# Swapping nanobody residues against a PSMD12/CSN4-like domain

The target is the PSMD12/CSN4-like N-terminal domain-containing protein of Rotaria magnacalcarata.

Target sequence: MENNCSILIDQTLKECDELLRDGKIHEILHRLYTIEDETRIVRDVIANGKIILSIVQYCYKAQQWNLLAKHVIRYSQMSNQSQQIEMKIVQYLKSCIEEINDVKIKIKLIEILQKTSSPSNLKVESTNICFKKK

Starting nanobody, numbered sequentially: QVQLQESGGGLVQAGGSLRLSCAASGTISSYYDDGWYRQAPGKQREWVAGIDTDDPPYYADFVKGRFTISRDNAKNTVFLQMNSLKPEDTAVYYCNRYDLGPEGKGVPWGKGTQVTVSS

In silico complex, binder last:
């Protein structure tokens, strides 16, 4: 049963990679939403975390900054959210900030990170913002 | 808990029109994304159209301007206006809601509404 769920998730993510090449972020999200709900309800923390991280990654890769912000903020505020998954999202966004050359987008990603409530994220985000204002 | 009920399906000739409704009841988050989906016999359920709180509507490519999704927030109802219907649009149509709020819960699939387009 859990092996079949993992196989379905992997197949869905492969299809989403194809959809991303066609710029179809909203179709990607609607496919992943039902899986996120189902894995959260049955408390499959590993599968749910994989889907949540995938949603964040697809939003970033599609350059959908408002969608990215909505999802990151939601997942950081969920009462049942795993600390491990939240840290993976933060680590991913920090790596994206290092790769981005557009200052407006970089600032937006930093602002998204500041809205998360993780103590370790707070210190790094504050340092980046202070450096940026210099 | 949110409950969704689809209606408005029926039998229509090719080229005709139908308007589907999705009435939602229960507590509403400030952030949600509603979608229409369809499932033809022997096929997987596929996404048709979506509308969220902040963004303009979005559609699957096969829609090609024939369908329009809309929302009446006062009635907590989502609509799908389907024009220029083709026999390949024959399916059971479902709506579903993804709650982007931190306390959002899963929304079960409804029974759907049958759309049949005759040639």
């Amino acid at each position: 049963m859990e092996n079949n769920c993992s196989i379905l998730i992997d197949q869905t993510l492969k299809e989403c990679d194809e959809l991303l090449r066609d710029g179809k972020i909203h179709e990607i999200l609607h496919r992943l939403y039902t899986i996120e709900d189902e894995t959260r309800i049955v408390r499959d923390v590993i599968a749910n975390g994989k889907i949540i991280l995938s949603i964040v990654q697809y939003c970033y890769k599609a350059q959908q900054w408002n969608l990215l912000a909505k999802h990151v903020i939601r997942y950081s505020q969920m009462s049942n959210q795993s600390q491990q998954i939240e840290m993976k999202i933060v680590q991913y966004l920090k790596s994206c900030i290092e790769e981005i050359n557009d200052v407006k987008i970089k600032i937006k990603l930093i602002e998204i990170l500041q809205k998360t409530s993780s103590p370790s994220n707070l210190k790094v985000e504050s340092t980046n913002i202070c450096f940026k204002k210099k | 808990q949110v409950q969704l009920q689809e209606s408005g399906g029926g039998l229509v000739q090719a080229g005709g029109s139908l308007r589907l409704s999705c009435a939602a009841s229960g507590t509403i988050s400030s952030y949600y994304d509603d979608g229409w989906y369809r499932q033809a016999p022997g096929k997987q359920r596929e996404w048709v159209a979506g509308i969220d709180t902040d963004d303009p509507p979005y559609y699957a490519d096969f829609v090609k301007g024939r369908f329009t999704i809309s929302r009446d927030n006062a009635k907590n109802t989502v609509f799908l206006q389907m024009n220029s219907l083709k026999p390949e649009d024959t399916a059971v149509y479902y709506c579903n809601r993804y709650d982007l709020g931190p306390e959002g819960k899963g929304v079960p699939w409804g029974k759907g509404t049958q759309v049949t387009v005759s040639s």

Every structure and binding effect here is computed rather than measured.

## Trial 1: Y58V and G106Q

What do valine in CDR2 and glutamine in CDR3 do to the starting design?

Result: A large predicted loss. Binder Tyr58 rests against target His26, while Gly106 grazes target Asp37, Arg40 and Ile41. The variant cannot be placed reliably, so either the lost ring or the added bulk could be responsible.

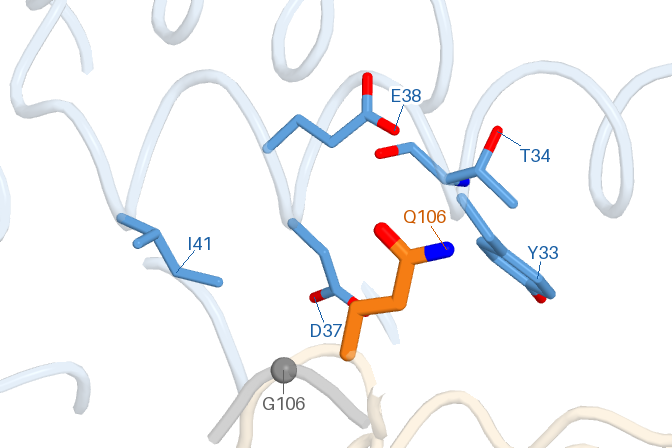
G106Q overlaid on the earlier pose near target Asp37 and Ile41, with the old side chain gray, the new orange and target residues blue. In every panel, a dashed line is a polar contact in that particular model; a bond that most other predictions lack is treated as absent in the text.

## Trial 2: D33E and Y98F

How do a longer CDR1 acid and one less CDR3 hydroxyl fare?

Result: Computed binding drops sharply, leaving no dependable pose. In the current lead, binder Asp33 hydrogen-bonds to target His30. Binder Tyr98 lies against target Tyr33, Glu36, Asp37 and Arg74, hydrogen-bonding to Glu36, Arg74 and Tyr75. Even conservative swaps may upset such directional bonds.

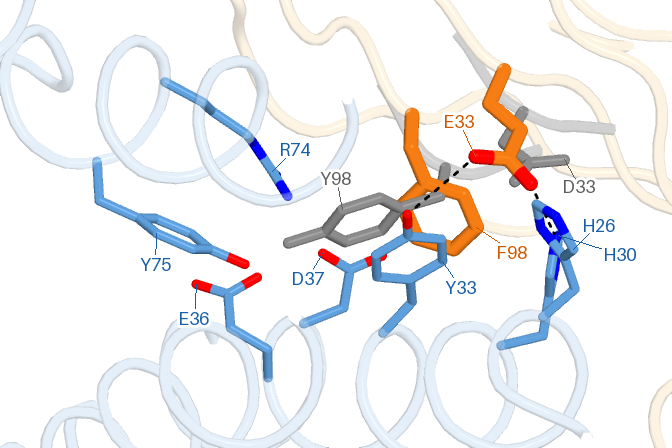
Y98F and D33E with target His30, Tyr33, Glu36 and Tyr75.

## Trial 3: Y58L and Y98E

Can leucine and glutamate replace these CDR2 and CDR3 tyrosines?

Result: The predicted loss is large, and the placement uncertain. Leucine offers target His26 no flat ring, and glutamate would bring negative charge near target Glu36 and Asp37. Either could matter.

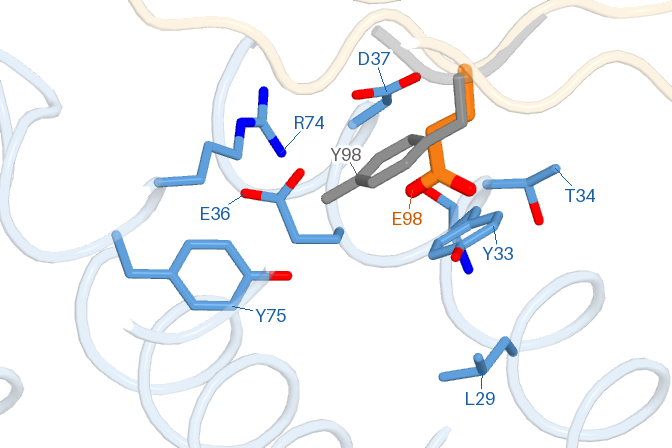
Y98E overlaid on the earlier pose by target Glu36, Asp37 and Arg74.

## Trial 4: Y58F and L100H

What about phenylalanine in CDR2 with histidine in CDR3?

Result: Computed binding goes up, making this the current lead. Binder Phe58 still packs against target His26. Where binder Leu100 met target His71, His100 meets Tyr33 and hydrogen-bonds to Arg74, plausibly suiting this aromatic, polar patch. Target Lys70 also switches its salt bridge from binder Asp54 to Asp33. Neither swap can be credited alone.

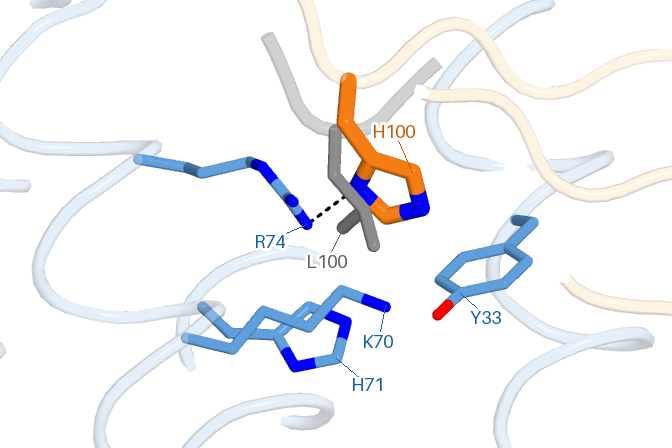
L100H among target Tyr33, Lys70, His71 and Arg74.

## Trial 5: F58Y and Y98H

What follows from restoring the CDR2 tyrosine and placing histidine at CDR3 position 98?

Result: A predicted loss. Binder Tyr58 adds a hydrogen bond to target His26. His98 bonds to target Asp37 and Arg74 instead of Glu36 and Tyr75, perhaps because its ring is shorter. Binder Val107 loses its backbone bond to target Asp37.

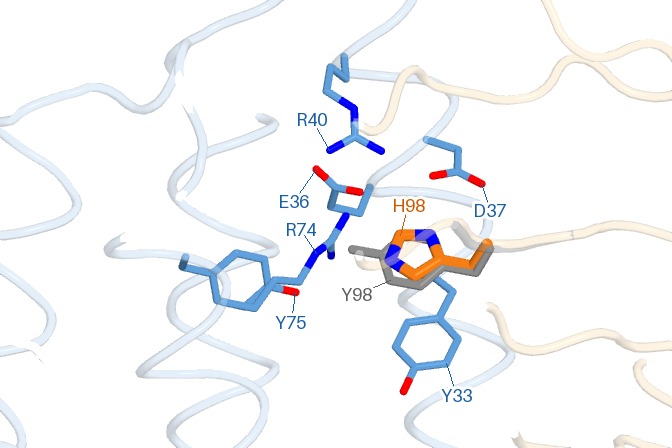
Y98H with target Glu36, Asp37, Arg74 and Tyr75.

## Trial 6: Y98L and E103Y

How does CDR3 respond to leucine at 98 and tyrosine at 103?

Result: Computed binding falls steeply, and no convincing complex emerges. Binder Glu103 only brushes target Ser79, whereas Tyr98 bonds to target Glu36 and Tyr75. Leucine cannot make those side-chain bonds, so it is the likelier cause.

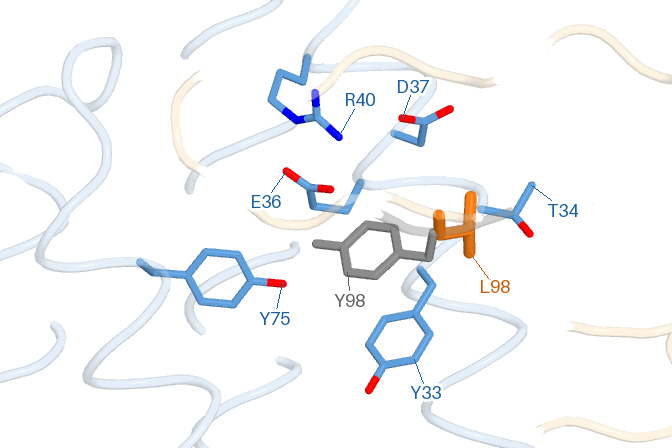
Y98L beside target Tyr33, Glu36 and Tyr75.

## Trial 7: Y31F and G35P

What happens with phenylalanine and proline in CDR1?

Result: The pair brings a large predicted loss. Binder Phe31 keeps tyrosine's packing on target Lys70 but loses its hydrogen bond to Arg74. Pro35 presses on target His30, which glycine hardly touches, and binder Asp33 loses its salt bridge to Lys70. Proline may crowd the site or strain the backbone.

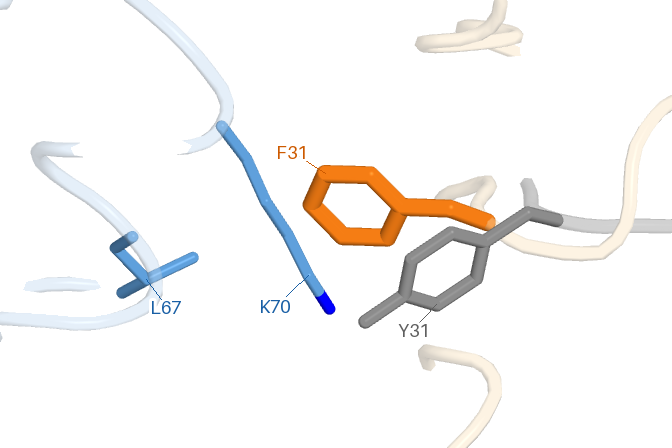
Y31F near target Leu67 and Lys70, with the old binder overlaid on the new pose.

## Trial 8: D33G and G35H

Can CDR1 take glycine at 33 and histidine at 35?

Result: Computed binding goes far down, with no trustworthy pose. Removing binder Asp33's side chain forfeits a hydrogen bond to target Tyr33 and the Lys70 salt bridge. Histidine may also lack room beside target His30.

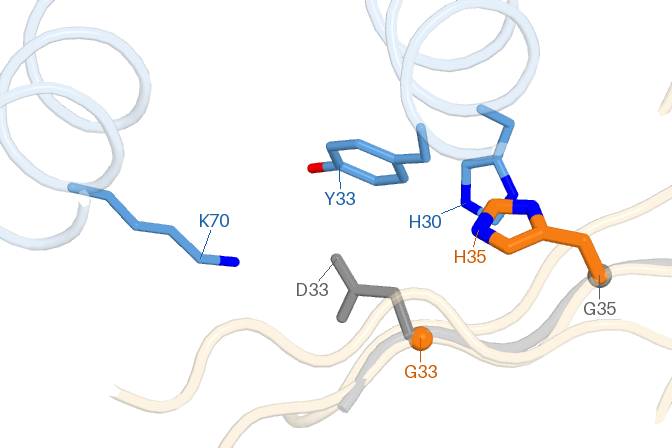
D33G and G35H overlaid on the earlier pose by target His30, Tyr33 and Lys70.

## Trial 9: G35Y and K105E

What of a CDR1 tyrosine paired with a CDR3 charge reversal?

Result: The predicted loss is large, and the binder finds no clear position. Binder Lys105 only skims target Arg40 and Ile41, and glutamate should complement arginine. Suspicion therefore falls on bulk replacing binder Gly35 near target His30.

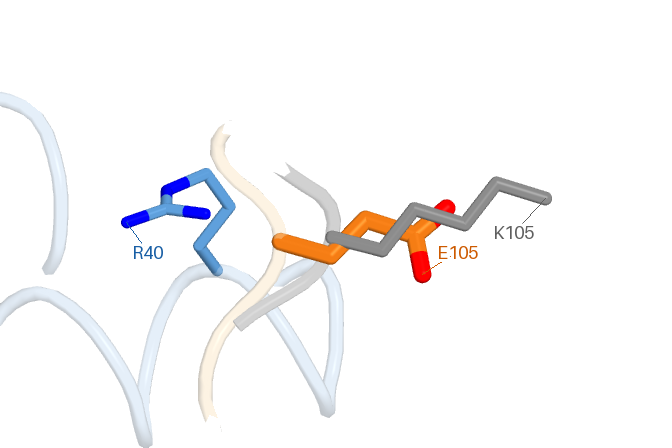
K105E overlaid on the earlier pose near target Arg40.

## Trial 10: G106P and V107T

How do proline and threonine fare side by side in CDR3?

Result: A predicted gain, and both swaps join the current lead. Binder Pro106 packs against target Asp37, Arg40 and Ile41, which glycine only grazes. Thr107 keeps valine's backbone bond to Asp37, and binder Pro108 now reaches Ile41. Proline may fill space and stiffen the loop, though threonine could contribute too.

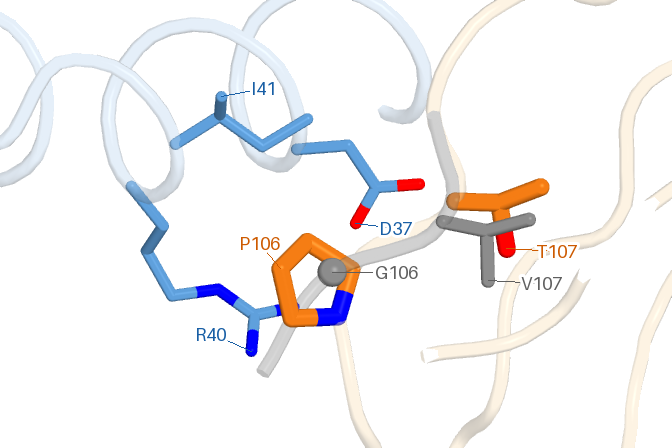
G106P and V107T against target Asp37, Arg40 and Ile41.

## Trial 11: Y31N and H100V

What if rings in CDR1 and CDR3 give way to smaller side chains?

Result: Computed binding holds about level, so the current lead stays. Binder Asn31 gives up tyrosine's contact with target Lys70, while Val100 keeps Lys70 but leaves target Tyr33. A new backbone bond from binder Gly101 to target Arg74 may compensate. Neither ring seems essential here.

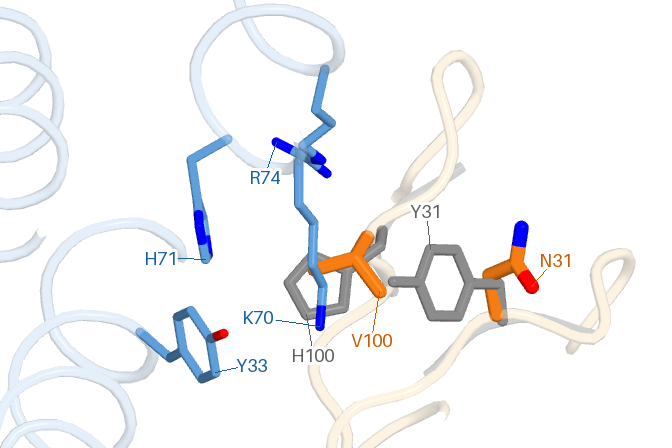
H100V and Y31N near target Tyr33, Lys70 and Arg74.

## Trial 12: F58Y and Y98H

How does this pair behave with the current lead's revised CDR3?

Result: There is little predicted change, and neither swap is kept. Binder Tyr58 again bonds to target His26, and His98 again trades target Glu36 and Tyr75 for a bond to Asp37. Packing by binder Pro106 might cushion the change, but the contacts do not settle why this differs from trial 5.

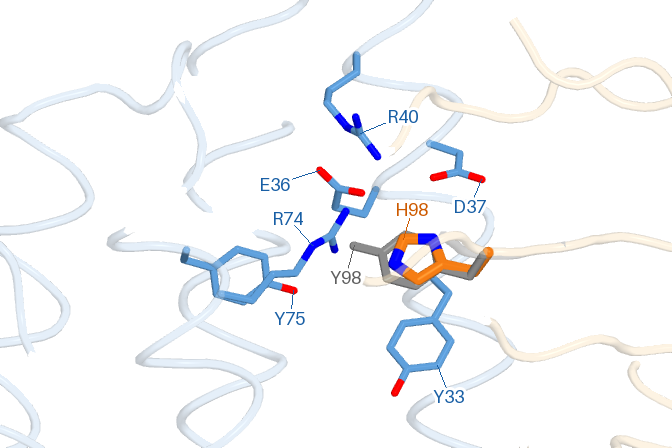
Y98H among target Tyr33, Glu36, Asp37 and Arg74.

## Trial 13: F58Y and N96L

And if the CDR2 tyrosine comes with leucine at the base of CDR3?

Result: Computed binding plunges, and the pose becomes unreliable. Binder Asn96 lightly touches target Thr34 and Asp37. Since Tyr58 fits against target His26 in other designs, leucine is the stronger suspect.

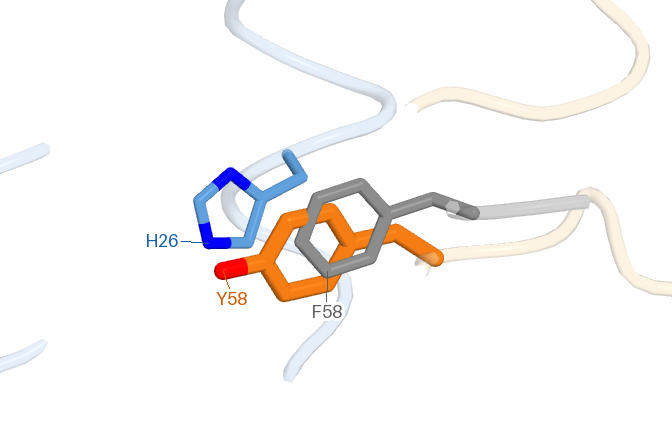
F58Y beside target His26.

## Trial 14: N96F and G104A

What do phenylalanine and alanine do in CDR3?

Result: Computed binding is essentially unchanged, and the current lead stands. Binder Phe96 adds packing on target Tyr33 and Thr34, and Ala104 keeps glycine's backbone bond to target Arg40. Losing the salt bridge from binder Asp33 to target Lys70 may offset this. Size or hydrophobicity alone therefore cannot explain the leucine result.

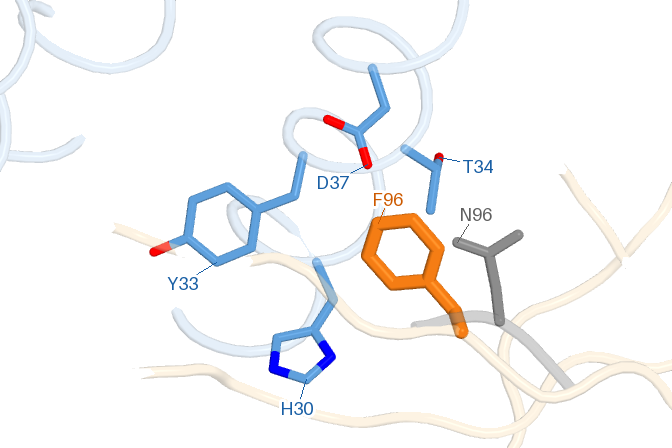
N96F near target His30, Tyr33, Thr34 and Asp37.

## Trial 15: P56E and G101D

What comes of adding an acid each to CDR2 and CDR3?

Result: Computed binding rises, and both swaps are kept. Binder position 56 has no lasting target contact before or after, and Asp101, like glycine, only brushes target Arg74. Binder Asp33 and Trp47 gain hydrogen bonds to target His30, while Asp52 loses one and Asp33 loses its Lys70 salt bridge. Direct contacts do not explain the gain, though loop adjustment or longer-range attraction might.

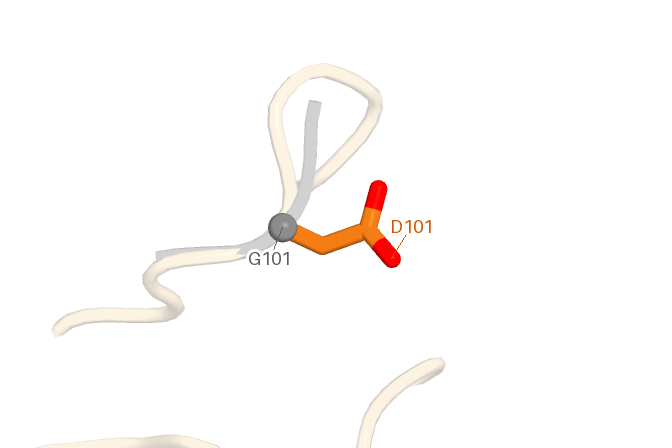
G101D, with no target residue close enough to draw.

## What the predictions favor

The best design carries Y58F, L100H, G106P, V107T, P56E and G101D, a large predicted gain over the start.

Final sequence: QVQLQESGGGLVQAGGSLRLSCAASGTISSYYDDGWYRQAPGKQREWVAGIDTDDEPFYADFVKGRFTISRDNAKNTVFLQMNSLKPEDTAVYYCNRYDHDPEGKPTPWGKGTQVTVSS

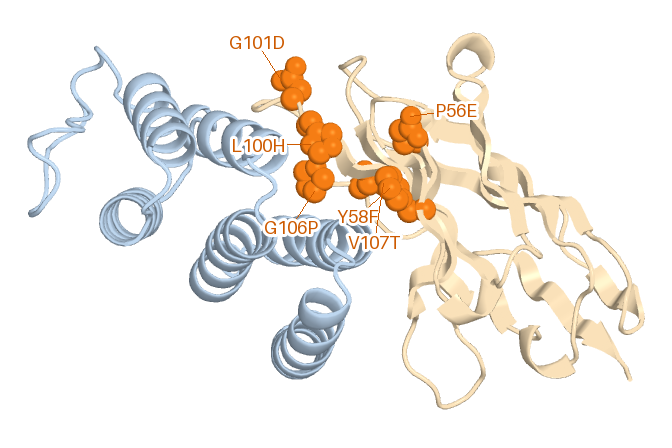
The final complex, with the target pale blue, the binder pale orange and changed side chains as orange spheres.

The predictions favor a binder that covers the helical face from target His26 to Ile41 and reaches Arg74 and Tyr75. Binder position 98 calls for a ring that can hydrogen-bond, preferably tyrosine, which reaches target Glu36, Arg74 and Tyr75. Position 58 suits an aromatic ring against target His26. Binder Asp33 and framework Tyr37 and Trp47 engage target His30, while framework Asp61 pairs with target Lys24 and Trp109 meets Thr34 and Glu38.

Binder Pro106 with Thr107 suits the patch of target Asp37, Arg40 and Ile41, and acids at binder 56 and 101 are favored together. Binder positions 31 and 100 look more permissive.

Because the swaps come in pairs, the cautions are inferences. The predictions argue against replacing binder Gly35 or Asp33, against aliphatic residues at 58, against leucine at 96, and against phenylalanine, leucine or glutamate at 98.